# Designing a minibinder for the flagellar chaperone FliS

The helical surface of FliS, a flagellar export chaperone from Tatumella, poses a problem of mixed chemistry. Leucines and other greasy side chains lie among glutamines, asparagines and charged groups, and covering the first kind risks cutting the second off from water. No binding was measured here: every structure and outcome comes from computational prediction.

The target's sequence: MKSMTGANAYATISVESAVLSASQSQLTTLLFEGALNALAQARLYIDDGNIKGKGPALSRAMNIIENGLKGPLLEWREDPLAAQLISLYDYMVFRLLQASLHNDAAAVSEAERLLKDITSGWKQSLQLPSGQEGSL

The starting binder, of 87 residues: MSIREKLIKKAKEIKEKYKGKAPSEIIYILNLIIFLLYFVDERDLKSIIKKLLDVVRILKEEAKGDSDSVDMLEELEKVFEEALKEM

Predicted structure:
Amino acid sequence: MKSMTGANAYATISVESAVLSASQSQLTTLLFEGALNALAQARLYIDDGNIKGKGPALSRAMNIIENGLKGPLLEWREDPLAAQLISLYDYMVFRLLQASLHNDAAAVSEAERLLKDITSGWKQSLQLPSGQEGSL
Amino acid sequence: MSIREKLIKKAKEIKEKYKGKAPSEIIYILNLIIFLLYFVDERDLKSIIKKLLDVVRILKEEAKGDSDSVDMLEELEKVFEEALKEM
């Protein structure tokens, strides 16, 4: 598992100002959490056989991923890490389309696992006052 | 037009106005703001706008010395302040 690769693409967009970096980090974290929430909801709807609920939940997840998470990276696609993350987001959207068409909860779970890995790597990069060795 | 739709429209207009003028890091922040406005649950919209206004004000102080960034952030600040008055 390449937990650092995807999250570091967002770090390469990072800014030198601590204030600007903190603001960007806060907003990006909210987007990751929103997408994960939508995926969890979609998975539950599929598992419960709630076809009417799954569509809107999958649509919300795909929109956040494509427009909220991938969209800003498109201006940075020359960076290899951003390009790799863009490809991973495209794969997630493809799997979520399959989940919608075939009521495939496993496809949602795969996208959810991938996004959790990206989110975890992103959050680890935020914990870098790296000189803090006494942290528990 | 709903308050959400007005906010998104104005934020996109501000982004296009300052794209290429303001630093790419500031434009990236505006992209994140637009996506939060687009996809946040309606019940959370007012709370999110308050958080976004705080972020805009902090960034405006940080951006002093770059007139394009300050101008962009001031336009955005006014948009959010006006929206909160209506809510």

Each trial mutates the incumbent, the best binder so far. At first this is the starting design, which has no reliable predicted position on FliS.

## Trial 1: Leu32Phe

Is the Leu32Phe variant predicted to retain less affinity than the incumbent? Yes, it retains less. An aromatic ring replaces leucine in the binder's second helix, but neither version docks reliably, so contacts cannot explain the loss.

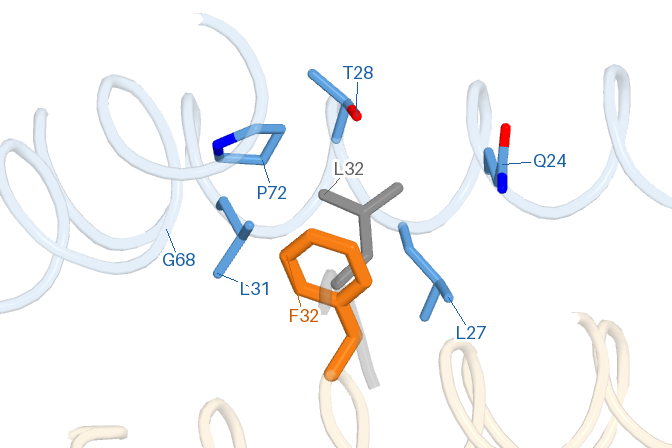
Leu32Phe near target Leu27, Leu31 and Gly68, with the old side chain gray, the new one orange and the target's residues blue. These views use one predicted model apiece and draw its polar contacts as dashes; the text counts only contacts that most of the models share.

## Trial 2: Lys51Tyr

How does predicted binding shift, if at all, with Lys51Tyr? It stays about level. Trading a positive charge for an aromatic ring in the third helix leaves the binder's placement uncertain, and the mutation is set aside.

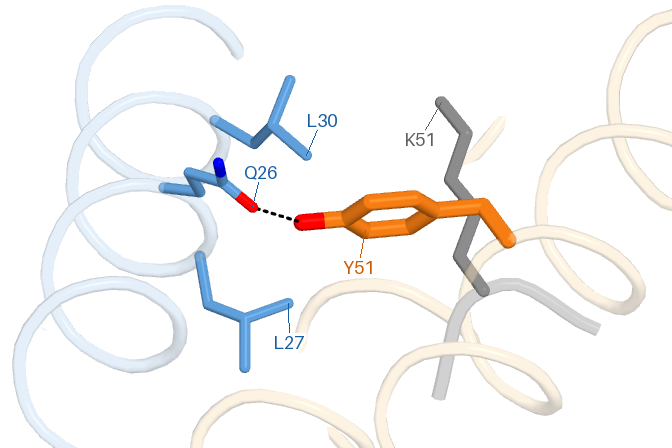
Lys51Tyr with target Gln26, Leu27 and Leu30.

## Trial 3: Val55Gly

If Val55Gly were built, would we expect it to beat the incumbent? Probably not; it would fall short. Glycine removes a nonpolar side chain and may loosen the third helix, though there is no dependable pose to check this against.

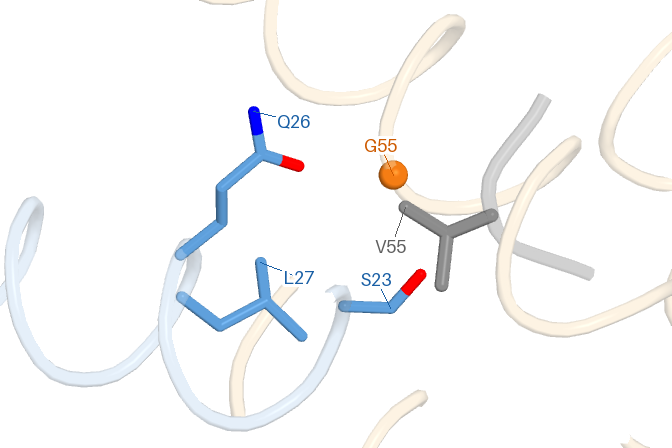
Val55Gly with target Ser23, Gln26 and Leu27.

## Trial 4: Lys19Leu

Suppose the incumbent acquires Lys19Leu: which way would modelled binding move? Probably nowhere. This binder loop position goes from charged to greasy, the docking remains unresolved, and lysine stays.

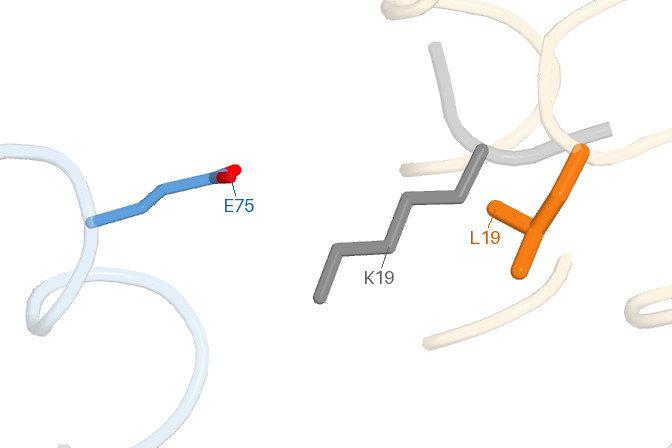
Lys19Leu with target Glu75.

## Trial 5: Tyr28Gln/Leu59Phe

Does Tyr28Gln/Leu59Phe keep less predicted affinity than the incumbent? Yes, it keeps less. The second helix loses a ring and the third gains one. Still no clear pose emerges, and neither mutation can be blamed individually.

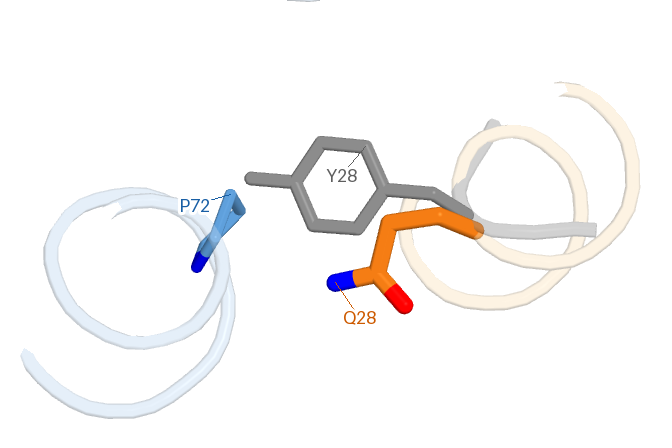
Tyr28Gln with target Pro72, the old binder laid onto the new pose.

## Trial 6: Lys51Ala

Can you tell how computed binding shifts with Lys51Ala? It shifts downward. Since tyrosine is tolerated here, side-chain size may matter more than charge, but that is a tentative inference from binders that have no settled position.

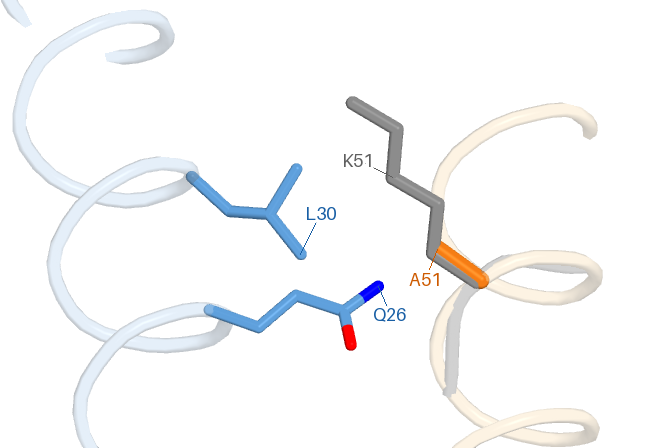
Lys51Ala with target Gln26 and Leu30, the old binder laid onto the new pose.

## Trial 7: Glu62Arg

Would Glu62Arg be expected to outdo the incumbent? Probably not; it would bind less well. The mutation reverses a charge in the third helix, and with no trustworthy interface before or after, the cause is unclear.

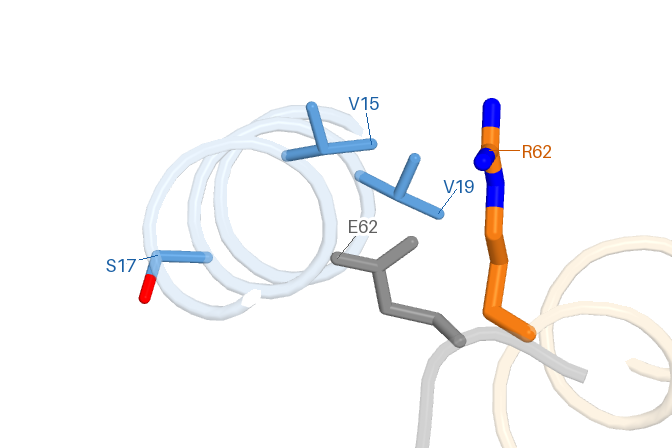
Glu62Arg with target Val15, Ser17 and Val19.

## Trial 8: Leu32Arg

If the incumbent takes on Leu32Arg, where does predicted binding go? Upward, and a long way. The binder now adopts a definite pose, with its Arg32 lying against target Leu27 and hydrogen bonding to the backbone of target Gly68.

Arginine has a hydrocarbon stem that can cover a leucine and a tip that donates hydrogen bonds. Leucine and phenylalanine lack that tip, which plausibly explains why neither fixes the binder in place. This variant becomes the incumbent.

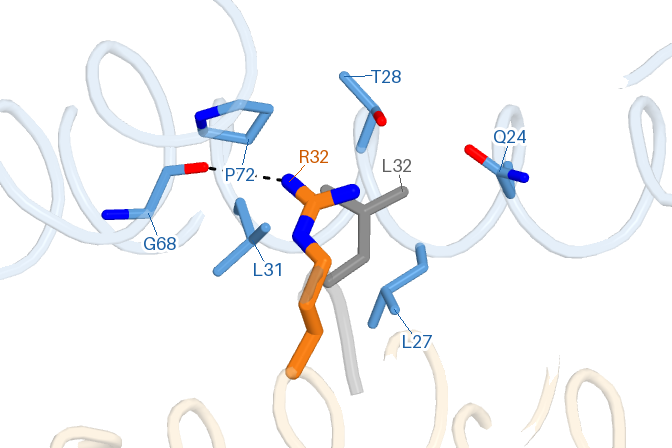
Leu32Arg with target Gln24, Leu27, Thr28 and Gly68.

## Trial 9: Phe35Tyr

Is Phe35Tyr predicted to hold the target less tightly than the incumbent? Yes, less tightly. The binder's Phe35, in the second helix, nestles against target Leu31, Ile64, Asn67 and Gly68. Tyrosine keeps only Asn67, and a new contact between binder Tyr28 and target Pro72 does not compensate. The added hydroxyl probably fits poorly in this partly greasy patch and displaces the ring.

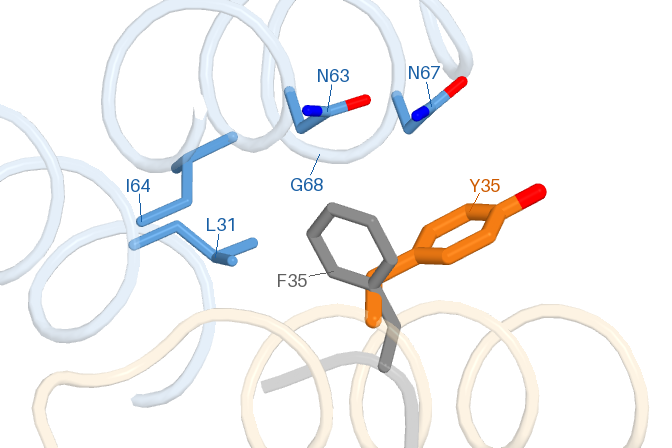
Phe35Tyr with target Leu31, Ile64, Asn67 and Gly68.

## Trial 10: Ile29Leu

What shift, if any, does Ile29Leu bring to modelled binding? A downward one. Both side chains reach from the second helix to target Leu20 and Gln24, and binder Arg43 even gains a hydrogen bond to target Tyr45. The contacts do not account for the decline, although the different branching of the two isomers may matter.

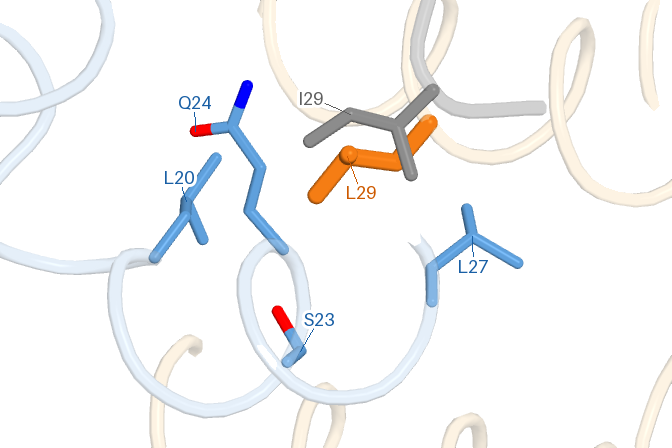
Ile29Leu with target Leu20 and Gln24.

## Trial 11: Leu52Thr

Assuming Leu52Thr were made, should we expect it to beat the incumbent? Probably not; it would trail. The binder's Leu52, in the third helix, rests on target Leu30, whereas the shorter, more polar threonine only grazes Leu27 and Leu30.

Binder Arg43 and Ile48 pick up target Gln41 and Leu30 respectively, but Arg32 slips off target Leu27, and Ile58 off target Ala22 and Ser23. The lost reach appears to unsettle packing well beyond the mutation.

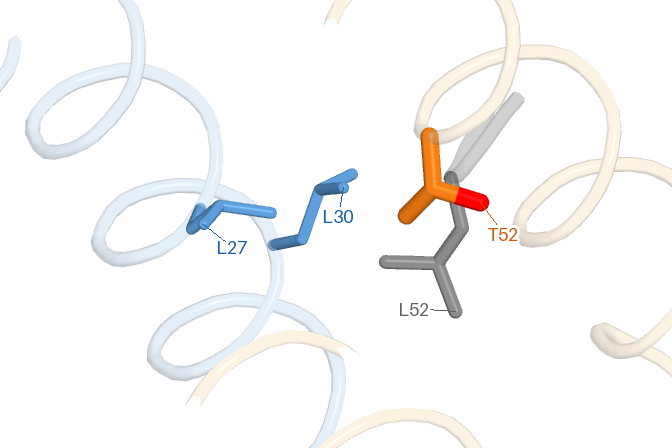
Leu52Thr with target Leu27 and Leu30.

## Trial 12: Ile29Trp

With Ile29Trp in the incumbent, which direction would computed binding take? Steeply downward. Isoleucine sits against target Leu20 and Gln24, but with tryptophan the whole binder loses its defined pose. As leucine also does worse, this spot seems particular about shape, and the large indole probably does not fit.

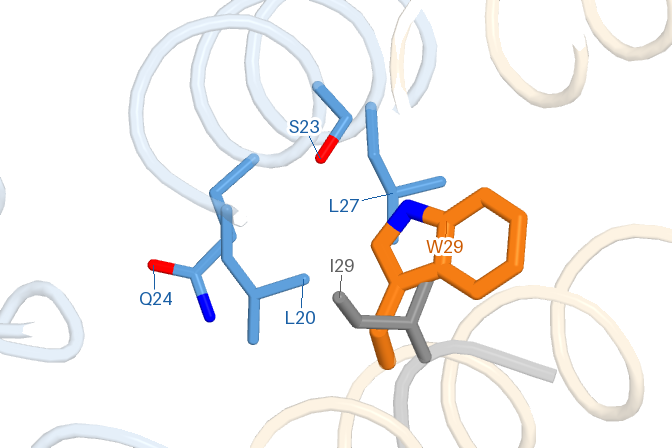
Ile29Trp with target Leu20, Ser23, Gln24 and Leu27.

## Trial 13: Leu52Ile

Does Leu52Ile retain less predicted affinity than the incumbent? Yes, it does. Isoleucine gives up leucine's contact with target Leu30 and finds no lasting replacement, though binder Arg43 meets target Gln41. It is as greasy as leucine, so polarity cannot be the whole story here. Isoleucine and threonine both branch next to the backbone, which may suit this helical position poorly.

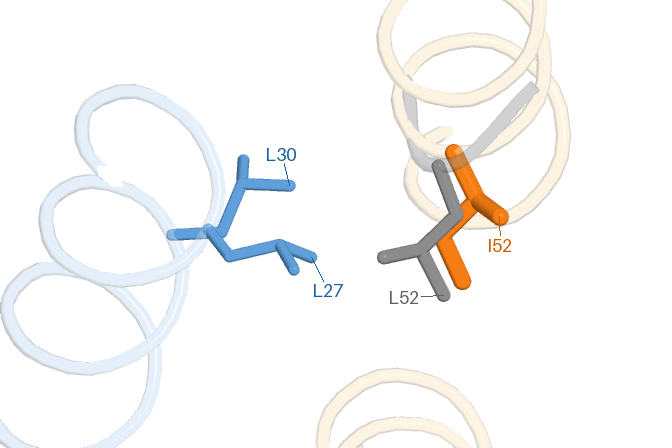
Leu52Ile with target Leu27 and Leu30.

## Trial 14: Ile58Val/Glu62Ala

How is binding predicted to shift with Ile58Val/Glu62Ala? Strongly upward. In the third helix, the binder's Ile58 had leaned on target Ala22 and Ser23. Its Glu62 had touched target Leu20 and hydrogen bonded to Ser23 and the backbone of Ala22 and Ser23. Now Val58 just brushes target Val19, and Ala62 sits against it.

The interface rearranges. Binder Arg32 trades the backbone of target Gly68 for that of Gln24, Tyr28 meets target Gln24, and Arg43 meets target Gln41. Binder Leu52 and Val55 leave target Leu30 and Ser23 respectively. Smaller side chains may let the helices seat better while avoiding the cost of burying a charge, but the mutations cannot be credited separately. Both pass into the new incumbent.

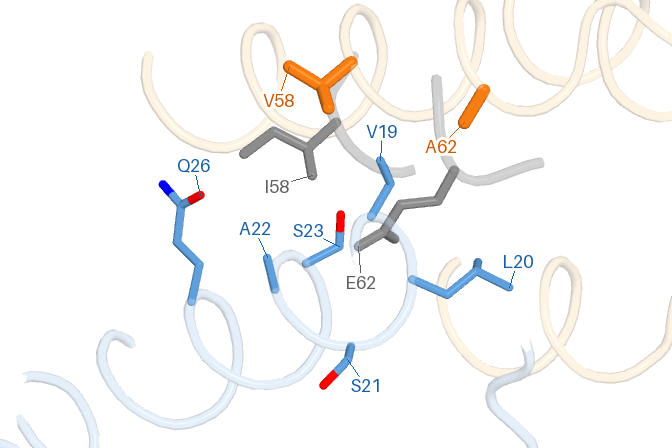
Ile58Val/Glu62Ala with target Val19, Leu20, Ala22 and Ser23.

## Trial 15: Ile48Lys

Would an Ile48Lys variant be expected to surpass the incumbent? Probably not; it would fall far short. The binder's Ile48, in the third helix, only skims target Leu30, yet lysine there leaves no reliable pose. So light a contact hardly explains the loss. Perhaps the charge is unwelcome beside a leucine, or isoleucine supports the binder's own fold.

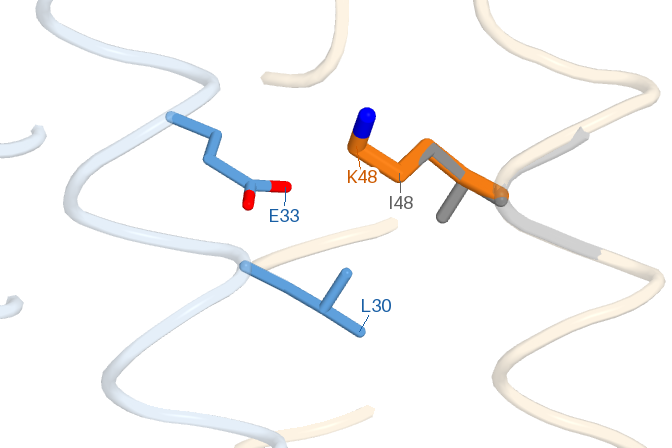
Ile48Lys with target Leu30 and Glu33.

## Trial 16: Arg32Gln

Should the incumbent acquire Arg32Gln, which way would predicted binding move? Sharply down. The binder's Arg32 by now hydrogen bonds to target Thr28 and Gln24, including the latter's backbone, while covering Leu27. Glutamine keeps only the Leu27 contact.

Binder Ile29 and Val55 also reach target Leu27, but Phe35 loses target Leu31 and Ile64, and Asp41 loses target Arg60. Polarity alone is evidently insufficient: arginine's length and its broad, charged tip seem to anchor the surrounding interface.

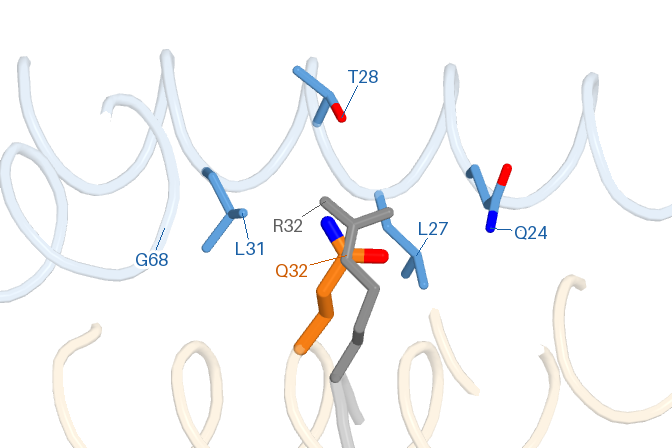
Arg32Gln with target Gln24, Leu27 and Thr28.

## Trial 17: Phe39Val

Is Phe39Val predicted to retain less affinity than the incumbent? No, it holds more. In the second helix, the binder's Phe39 had rested on target Asn63 and Ile64. Valine keeps Ile64, its backbone hydrogen bonds to target Arg60, and binder Phe35 takes over Asn63. The smaller side chain probably lets the backbone approach more closely without giving up nonpolar contact. The incumbent now carries Val39.

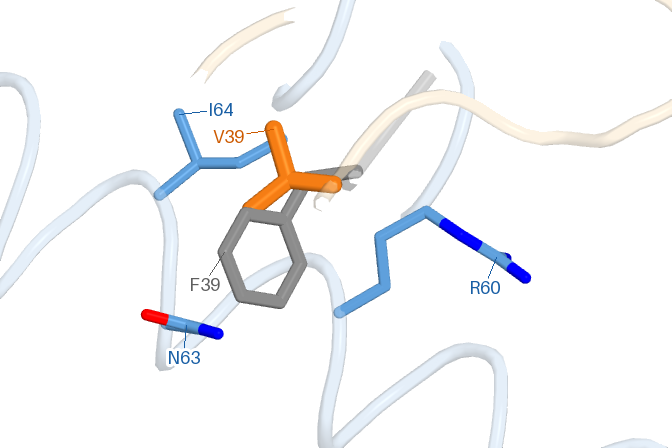
Phe39Val with target Arg60, Asn63 and Ile64.

## Trial 18: Lys15Gln/Lys51Glu

Where, if anywhere, does modelled binding shift with Lys15Gln/Lys51Glu? It shifts downward. Binder position 15, in the first helix, has no persistent target contact either way. Glu51 preserves lysine's contact with target Leu30 and adds a hydrogen bond to target Gln26, while binder Glu25 reaches target Leu20.

These gains do not explain a loss. Repulsion from target Glu33 is conceivable, but the two mutations' effects cannot be separated, and both are dropped.

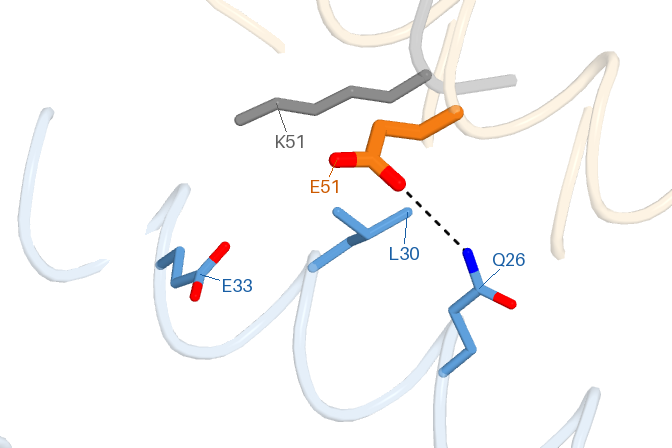
Lys51Glu with target Gln26, Leu30 and Glu33.

## The resulting design

The best design carries Leu32Arg/Phe39Val/Ile58Val/Glu62Ala. It has a confidently modelled interface and is predicted to bind far better than the start.

Its sequence: MSIREKLIKKAKEIKEKYKGKAPSEIIYILNRIIFLLYVVDERDLKSIIKKLLDVVRVLKEAAKGDSDSVDMLEELEKVFEEALKEM

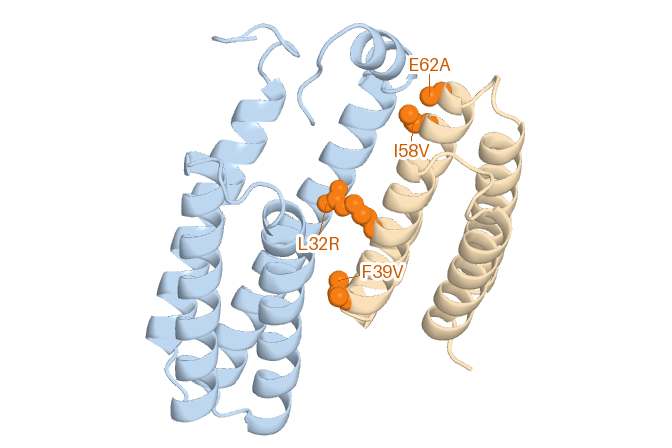
The whole final complex, with the target pale blue, the binder pale orange and the side chains that differ from the start as orange spheres.

## What FliS wants from a binder

The predictions favor a second helix that combines a polar anchor with well-fitted nonpolar packing. Binder position 32 needs the reach and hydrogen bonding of arginine, which engages target Gln24, Leu27 and Thr28. Position 35 prefers phenylalanine, spanning target Leu31, Asn63, Ile64, Asn67 and Gly68. Position 29 prefers isoleucine against target Gln24, and position 39 a compact valine by target Ile64 and Arg60.

Other contacts are modelled but were not isolated by mutation in this pose. Binder Ile33 and Leu36 cover target Leu27, with Leu36 extending to Leu30 and Leu31. Binder Tyr28 meets target Gln24, Asp41 forms a salt bridge with target Arg60, and Arg43 hydrogen bonds to target Gln41. Along the third helix, binder Lys51 lies on target Leu30, Val55 on Gln26, and Leu59 on Leu20 and Ser23. The smaller Val58 and Ala62, near target Val19, are favored as a pair.

In the binder, the predictions argue against leucine, phenylalanine or glutamine at 32, a hydroxyl on the ring at 35, leucine or tryptophan at 29, lysine at 48, and threonine or isoleucine in place of Leu52. Across this surface, they favor side chains of the right shape and reach over sheer bulk or extra hydrogen bonds.